# Editing a minibinder against ribosome-binding factor A

The target is ribosome-binding factor A from *Geobacter metallireducens*.

Target sequence: MYKRSDKVAEAIHELVSGLLVKGLKDPRIGFVTITGVKVSDDIRHATIYYTVMGSDEAKKSTLHGLNSSVGFIRKEVSKELRLRFAPELIFKYDESIEYGNRIDQLLKEIGSEEGGND

Starting binder: QDDEVDEMIEIAEETIKKLKKLIKRLDKRAEEGEANEEERRIFRILQRILKDIERDERRYLARQQ

Modelled complex:
Amino acid sequence: MYKRSDKVAEAIHELVSGLLVKGLKDPRIGFVTITGVKVSDDIRHATIYYTVMGSDEAKKSTLHGLNSSVGFIRKEVSKELRLRFAPELIFKYDESIEYGNRIDQLLKEIGSEEGGND
Amino acid sequence: QDDEVDEMIEIAEETIKKLKKLIKRLDKRAEEGEANEEERRIFRILQRILKDIERDERRYLARQQ
């Protein structure tokens, strides 16, 4: 037994990742990776977590491109999953790499780089 | 225009290299019992993210052929 919302989340993850790789043809969208999708129990809302490779400018530009593409993406999701109602899509930047980078800075400060046999 | 594609690939490869190094450091901390629960959680998340990035890069390169 598995939740329908979890199956929908997995399907959205795969579909959106594929659309991004094909290029949504919006030049504002940089190299984006979808890191997770959470779908509400009633399948009315989907939060799509993503990360962007590059500068802070690339992050901002990508958010604008993703937001302008939401309508197209919602339509593709509804069509491919045969949903009666297209869920509202919200793109949220995934902060996990930034948190990991703070940990990396700490590791560099303790000087274990060459001797990384710990 | 083609410069943008090359730049994306270079950025992706640099990010993969740095992320692998970060994951290796976090893995060592977990093995040594130094990592708290949140650090172990971030390690697993970053491993997933690395796999996703590598898959996306391979898909992108495959479509260029």

Nothing here is measured in a lab: all structures and outcomes are computed predictions.

## The Phe31 and Met53 patch and the binder's first helix

Trial 1 makes the binder edit Ile53Val, which is predicted to impair binding. Ile53, in the binder's second helix, rests against target Thr33 and Met53, whereas the valine variant cannot be placed reliably on the target. Valine is one carbon shorter and may underfill this spot in the starting design, which remains the template for further edits.

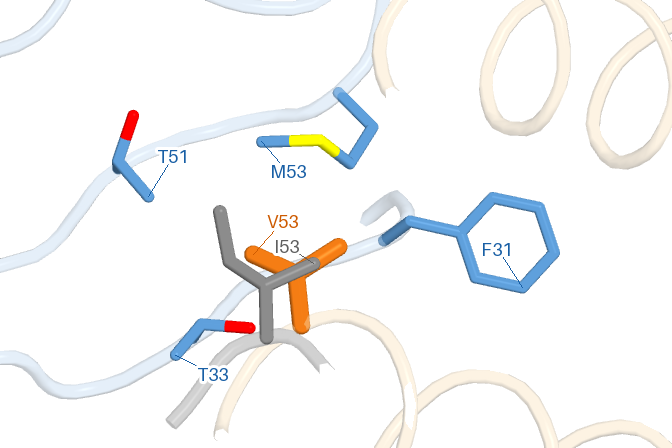
Ile53Val near target Phe31, Thr33 and Met53, with the old side chain gray, the new one orange and target residues blue. The close-ups each come from a single predicted structure, whose polar contacts are dashed; some don't hold up in repeat predictions, and the text doesn't count them.

In trial 2, Lys21Tyr is also predicted to impair binding, and it is dropped. Lys21 sits in the first helix without any lasting target contact, yet the tyrosine variant has no dependable binding arrangement. Losing a positive charge near acidic target residues could matter, but the contacts do not explain the result.

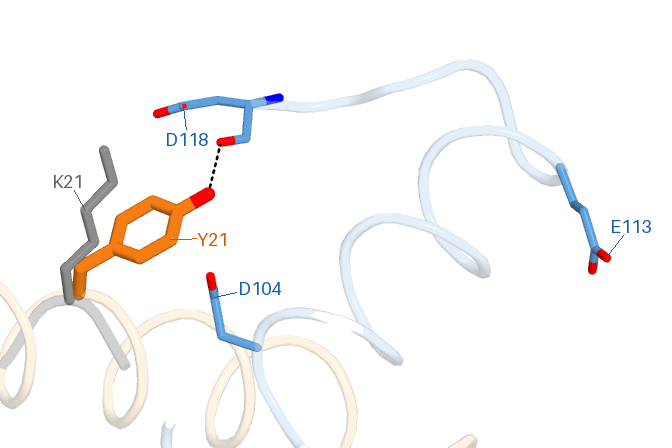
Lys21Tyr with target Asp104, Glu113 and Asp118.

Trial 3, Met8Ile, leaves predicted binding about the same. Met8 in the first helix lies against target Phe31, and isoleucine touches both Phe31 and Met53. The binder shifts, however, so its Ile11 loses target Met53 and its Arg63 loses target Val21. The gain and losses may cancel, and the template keeps methionine.

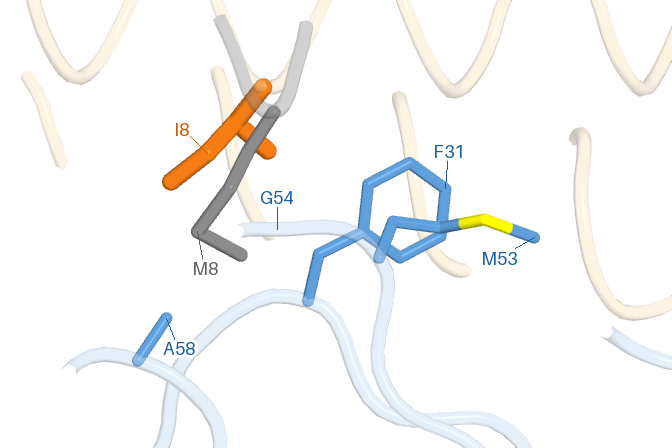
Met8Ile near target Phe31 and Met53, with the old binder laid onto the new pose.

Trial 4 tries Glu4Lys, and binding is predicted to improve. Neither side chain, near the start of the first helix, holds a steady target contact. Reversing a charge in this acidic stretch of the binder might alter long-range electrostatics, though the contacts offer no explanation. Lys4 enters the template.

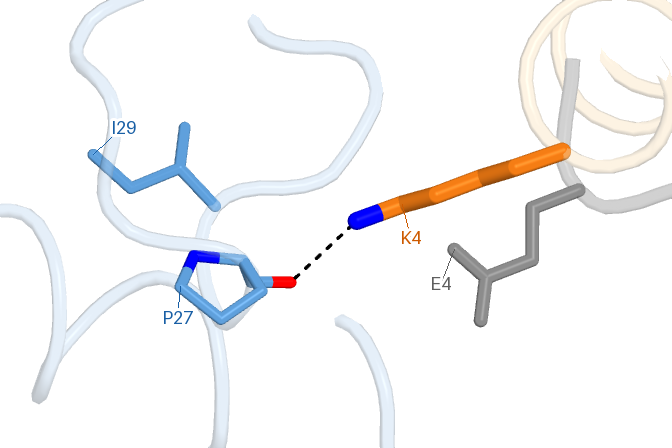
Glu4Lys with target Pro27 and Ile29.

## Charged edges and the target helix from Ser96 to Lys108

Trial 5 combines Arg25Gln + Arg55Tyr + Arg59Lys, which is predicted to impair binding severely. In the template, first-helix Arg25 forms a salt bridge with target Asp104, while lying against the like-charged Lys108. On the second helix, Arg55 only grazes target Glu14, and Arg59 pairs with that glutamate and leans on Val21.

The variant has no trustworthy placement and is discarded. Glutamine cannot form a salt bridge and lysine lacks arginine's broad charged tip, so both pairings may suffer, but no single edit can be blamed.

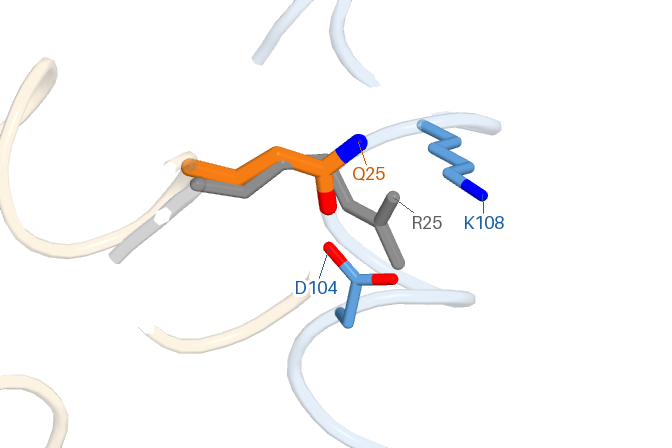
Arg25Gln near target Asp104 and Lys108, with the variant laid onto the earlier design's pose.

With Glu34Asp in trial 6, predicted binding is essentially unchanged. This residue is in the loop joining the binder's helices, and neither version engages the target consistently. Shortening it while keeping its charge seems to matter little, so Glu34 stays.

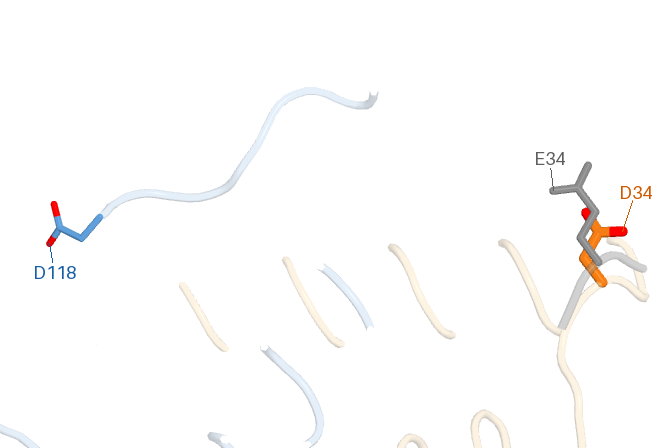
Glu34Asp with target Asp118.

Trial 7, Leu19Phe + Glu34Phe + Leu46Val, is predicted to impair binding. Binder Leu19 and Leu46, one from each helix, meet at target Ile97, and Leu46 also touches Ser96. Loop residue Glu34 has no regular partner. After the edits, the modelled complex is too uncertain to read contacts from. Enlarging one leucine and shrinking the other could spoil the fit around Ile97, although the loop phenylalanine may contribute too. None is kept.

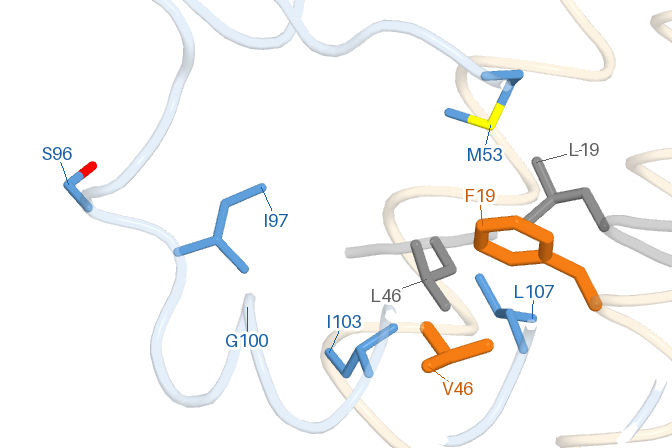
Leu46Val and Leu19Phe near target Met53, Ser96, Ile97 and Gly100.

Trial 8 introduces Leu22Ile and is predicted to improve binding. Both side chains reach from the first helix to target Gly100, Asn101 and Asp104, and binder Arg25 now also touches target Leu107. Glycine leaves a shallow spot on a helix surface, and isoleucine, which branches closer to the backbone than leucine, may sit there more snugly. Ile22 joins Lys4 in the template.

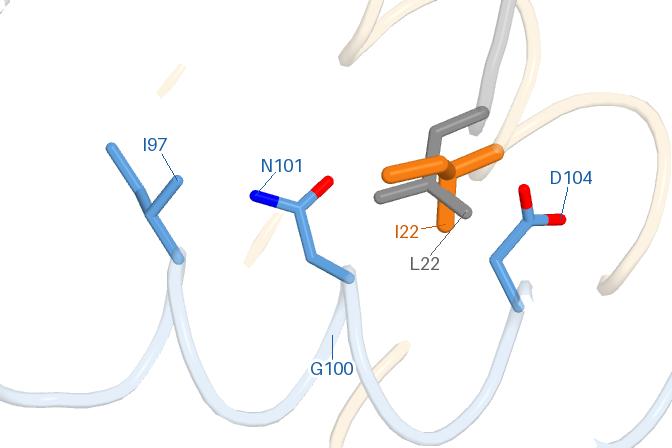
Leu22Ile with target Gly100, Asn101 and Asp104.

For Ile42Asn in trial 9, the prediction is that binding is greatly impaired. Ile42 in the second helix lies against target Ser96 and Tyr99, and with asparagine no convincing complex emerges. A polar amide is probably a poor substitute for a hydrocarbon side chain beside the tyrosine ring. The template keeps Ile42.

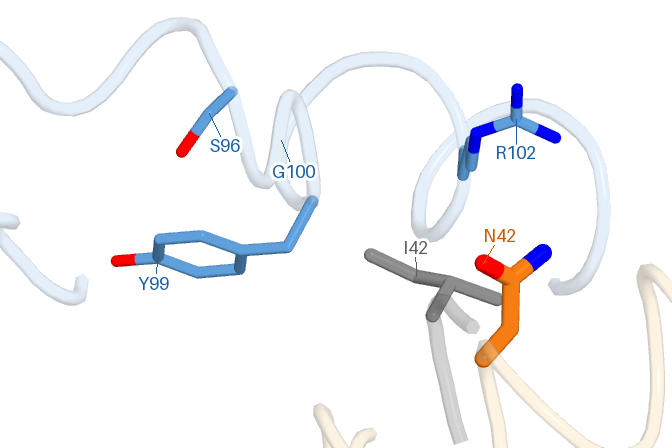
Ile42Asn near target Ser96 and Tyr99.

## The binder's second helix and the interface rim

Trial 10 brings together Asp6Gln + Ile53Val + Arg55Lys, a set predicted to improve binding. Position 6 has no stable target contact before or after. Val53 keeps target Thr33 but touches Phe31 in place of Met53, and Lys55 forms a salt bridge with target Glu14 that Arg55 did not. Elsewhere, binder Arg59 gains target Ser17, while binder Leu46 loses target Ser96 and binder Arg63 loses a hydrogen bond to the backbone of target Lys22.

All three edits enter the template, with the credit undivided. Ile53Val alone was unfavorable in trial 1, so either its effect depends on the surrounding sequence or the other edits outweigh it.

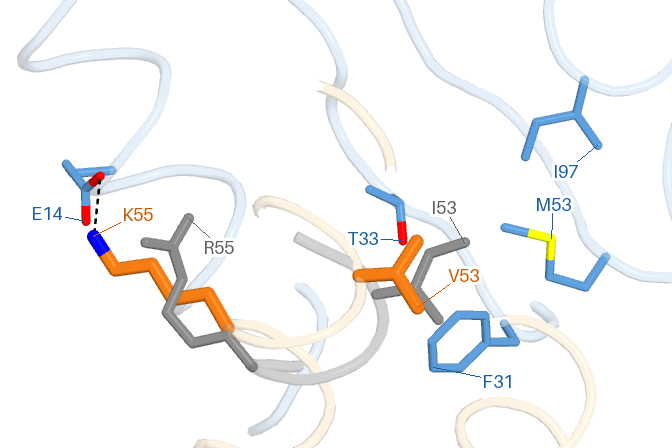
Ile53Val and Arg55Lys with target Glu14, Phe31, Thr33 and Met53.

Trial 11 applies Ile42Asn to this newer template, where it is again predicted to impair binding, though less drastically. Ile42 here touches target Ser96, Tyr99 and Ile103. Asparagine keeps Tyr99 and hydrogen-bonds to the Ser96 backbone but loses Ile103. Binder Glu39 picks up target Ile103 and binder Leu46 regains target Ser96, yet these additions apparently cannot replace the nonpolar packing. Ile42 stays.

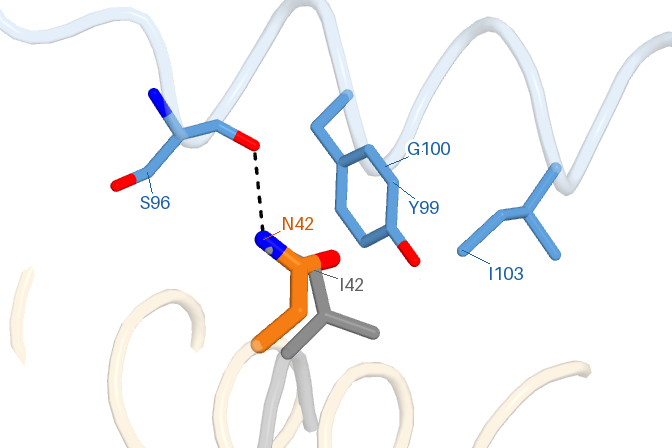
Ile42Asn with target Ser96, Tyr99 and Ile103.

Val5His, in trial 12, is predicted to impair binding and is not adopted. Neither valine nor histidine at this early first-helix position makes a persistent target contact, so the contacts leave the loss unexplained.

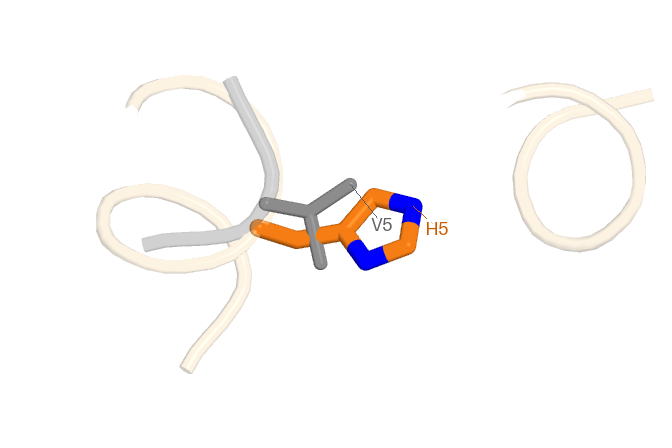
Val5His, with no target residue close enough to be drawn.

Trial 13 tests Leu26Trp + Glu39Met + Asp52Leu, with no appreciable change in predicted binding. All three original residues merely brush the target. Trp26, on the first helix, now covers target Gly100, Ile103 and Asp104 and hydrogen-bonds to Asp104. On the second helix, Met39 reaches target Leu107, Leu52 meets target His13 and Thr35, and Arg48 gains a hydrogen bond to the Thr35 backbone.

Meanwhile binder Ile22, Arg25 and Ile42 lose target Gly100, Leu107 and Ser96, respectively. The new nonpolar side chains seem to displace existing packing as much as add to it, and the template is unchanged.

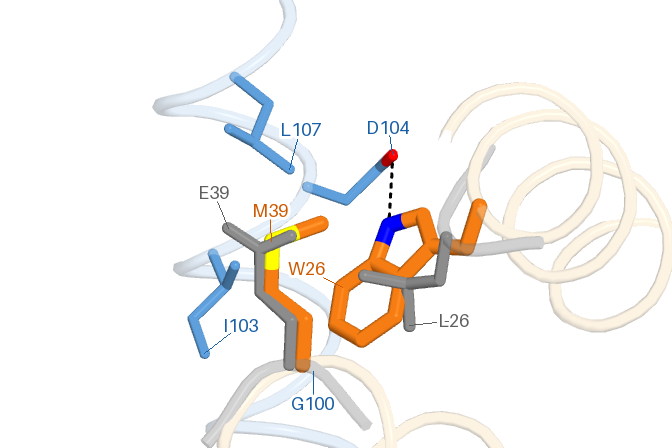
Leu26Trp and Glu39Met near target Gly100, Ile103, Asp104 and Leu107.

In trial 14, Val5His + Arg29Phe + Gln64Leu is predicted to impair binding sharply. Of the three original residues, only Arg29, late in the first helix, holds a target contact, lying against Leu107. The variant's position on the target is uncertain. Val5His alone cost less, which suggests that one or both nonpolar replacements add to the damage. The set is rejected.

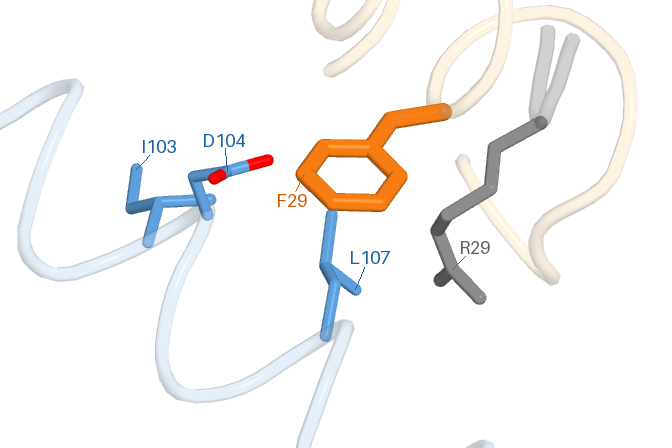
Arg29Phe near target Ile103, Asp104 and Leu107, with the variant laid onto the earlier design's pose.

Trial 15 shortens a second-helix residue with Ile49Val, and binding is predicted to be impaired. Both side chains touch target Thr35 and Ile97, so the partners do not change. Valine presumably fills the space between them less completely, and Ile49 is retained.

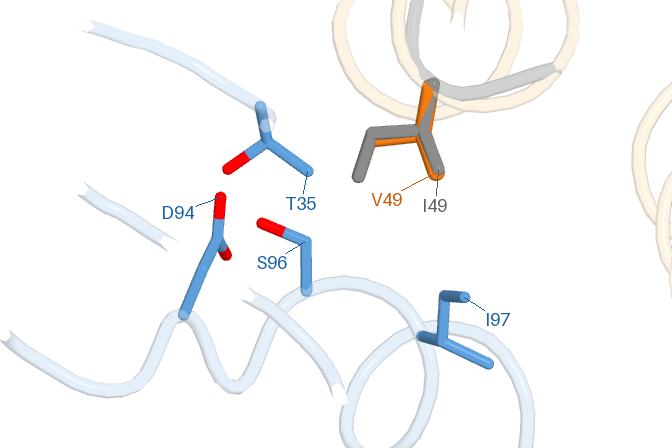
Ile49Val with target Thr35 and Ile97.

## The Glu14 to Lys22 stretch and the packing positions

Trial 16, Asp52Leu + Lys55Asn + Arg63Asp, comes out about level with the template in predicted binding. Leu52 settles against target Thr35, which Asp52 hardly reached, and binder Arg48 again hydrogen-bonds to that residue's backbone. Asn55 gives up the salt bridge to target Glu14. Arg63 had touched target Val21 and Lys22 and hydrogen-bonded to the Val21 backbone, whereas Asp63 forms a salt bridge with Lys22. These exchanges may balance out, and none is carried forward.

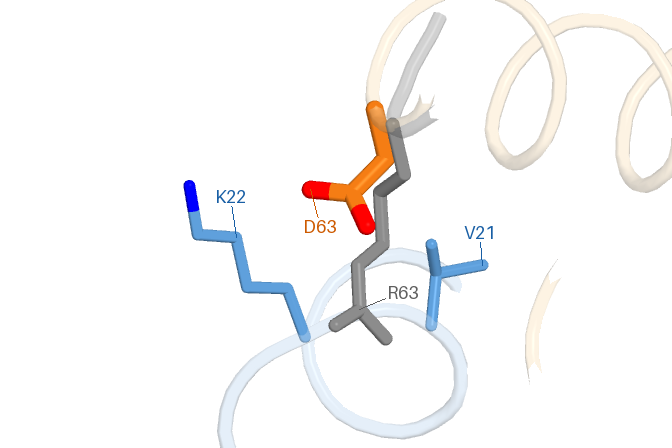
Arg63Asp with target Val21 and Lys22.

Trial 17 makes Ile11Ala + Arg59Gly + Tyr60Ile, predicted to impair binding by a wide margin. Ala11 keeps target Met53 but loses Phe31, and Ile60 keeps Phe31 but loses target Val21. Arg59 had paired with target Glu14 and rested on Ser17 and Val21, while glycine scarcely reaches Val21. Binder Ile42 also loses target Ser96. All three side chains shrink and shed contacts, so this trial alone cannot apportion the loss. The template stands.

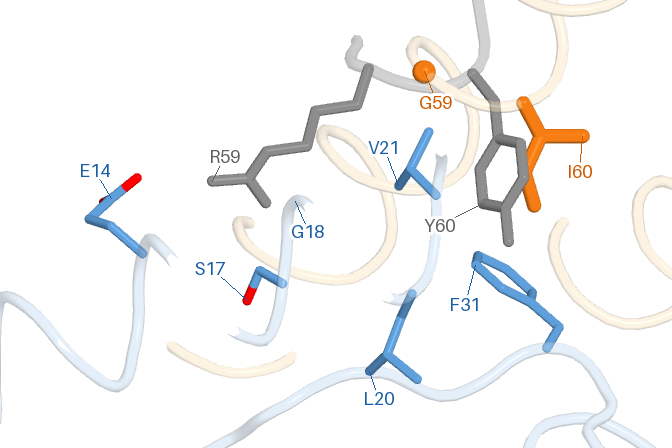
Tyr60Ile and Arg59Gly near target Glu14, Ser17, Val21 and Phe31.

With Ile11Val + Ile22Thr + Leu46Ile in trial 18, binding is predicted to be heavily impaired. Val11 still touches target Phe31 and Met53. Thr22 keeps target Asp104 and hydrogen-bonds to it but loses Gly100 and Asn101, and Ile46 only skims target Ile97, on which Leu46 rested. Binder Leu26 gains target Leu107, while binder Ile42 loses target Ser96. Looser packing along this target helix is a plausible cause, though the edits are not separated. They are all left out.

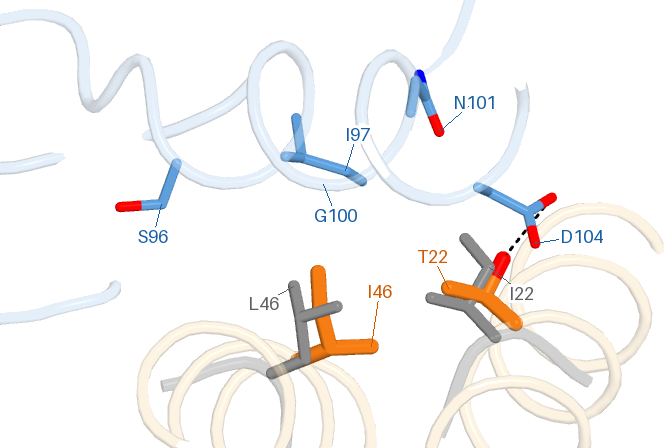
Ile22Thr and Leu46Ile with target Ile97, Gly100, Asn101 and Asp104.

Trial 19 takes Arg59Gly by itself, and it is predicted to impair binding strongly. The salt bridge to target Glu14 and the contact with Ser17 disappear, leaving only a faint touch on Val21. Glycine also tends to destabilize helices, which may compound the loss. This edit alone could account for the large drop in trial 17, so that trial says little about binder positions 11 and 60. Arg59 stays.

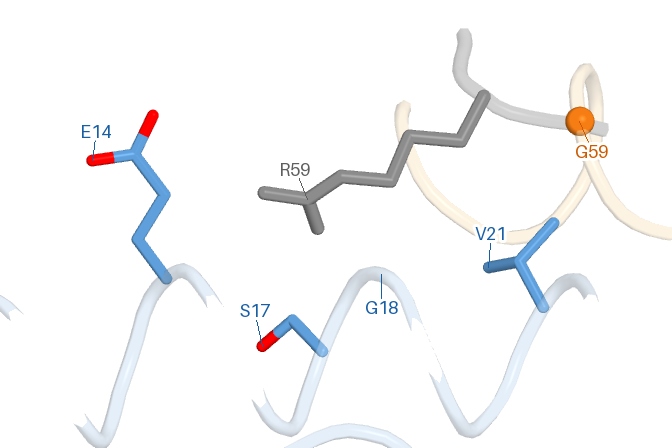
Arg59Gly with target Glu14, Ser17 and Val21.

## The whole interface

The best design carries Glu4Lys + Asp6Gln + Leu22Ile + Ile53Val + Arg55Lys. It is predicted to bind far better than the starting binder, with a confidently modelled interface.

Final binder: QDDKVQEMIEIAEETIKKLKKIIKRLDKRAEEGEANEEERRIFRILQRILKDVEKDERRYLARQQ

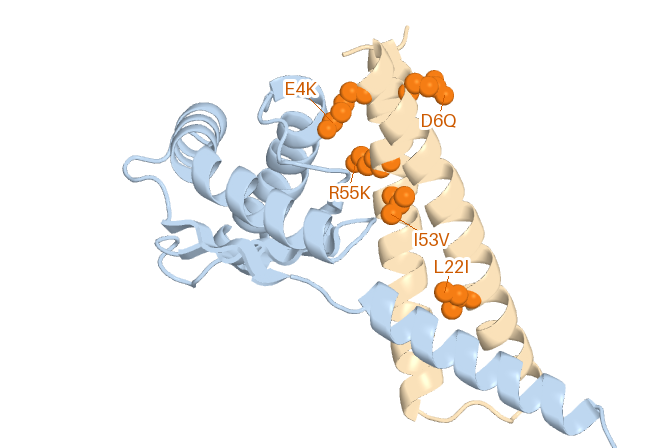
The final complex, with the target pale blue, the binder pale orange and side chains that differ from the start as orange spheres.

Along the target helix from Ser96 to Lys108, the predictions favor closely fitted nonpolar side chains. Binder Ile42 covers target Tyr99 and Ile103, and isoleucine outperforms leucine at binder position 22, over target Gly100. Binder Leu19, Leu46 and Ile49 surround target Ile97, with isoleucine preferred over valine at 49.

Target Phe31 and Met53 form a second nonpolar patch, covered by binder Met8, Ile11, Ala12, Thr15, Val53 and Tyr60, with binder Asp56 hydrogen-bonding to nearby target Thr33. Position 8 tolerates isoleucine, while valine at 53 is supported only in combination with other edits.

At the edges, the predictions favor long, positively charged side chains that both pair and pack. The clearest case is binder Arg59, reaching target Glu14, Ser17 and Val21. Binder Arg25 plays a similar part at target Asp104, though it is never edited alone, and the salt bridge from binder Lys55 appears more replaceable.

The predictions argue against glycine at binder position 59, trading nonpolar packing for a polar group at 42, and expecting extra bulk at the rim to help merely because it adds contacts. They also caution against treating positions off the interface as free: binder Lys4, Val5 and Lys21 are each preferred over the alternative tried, without any steady contact to explain why.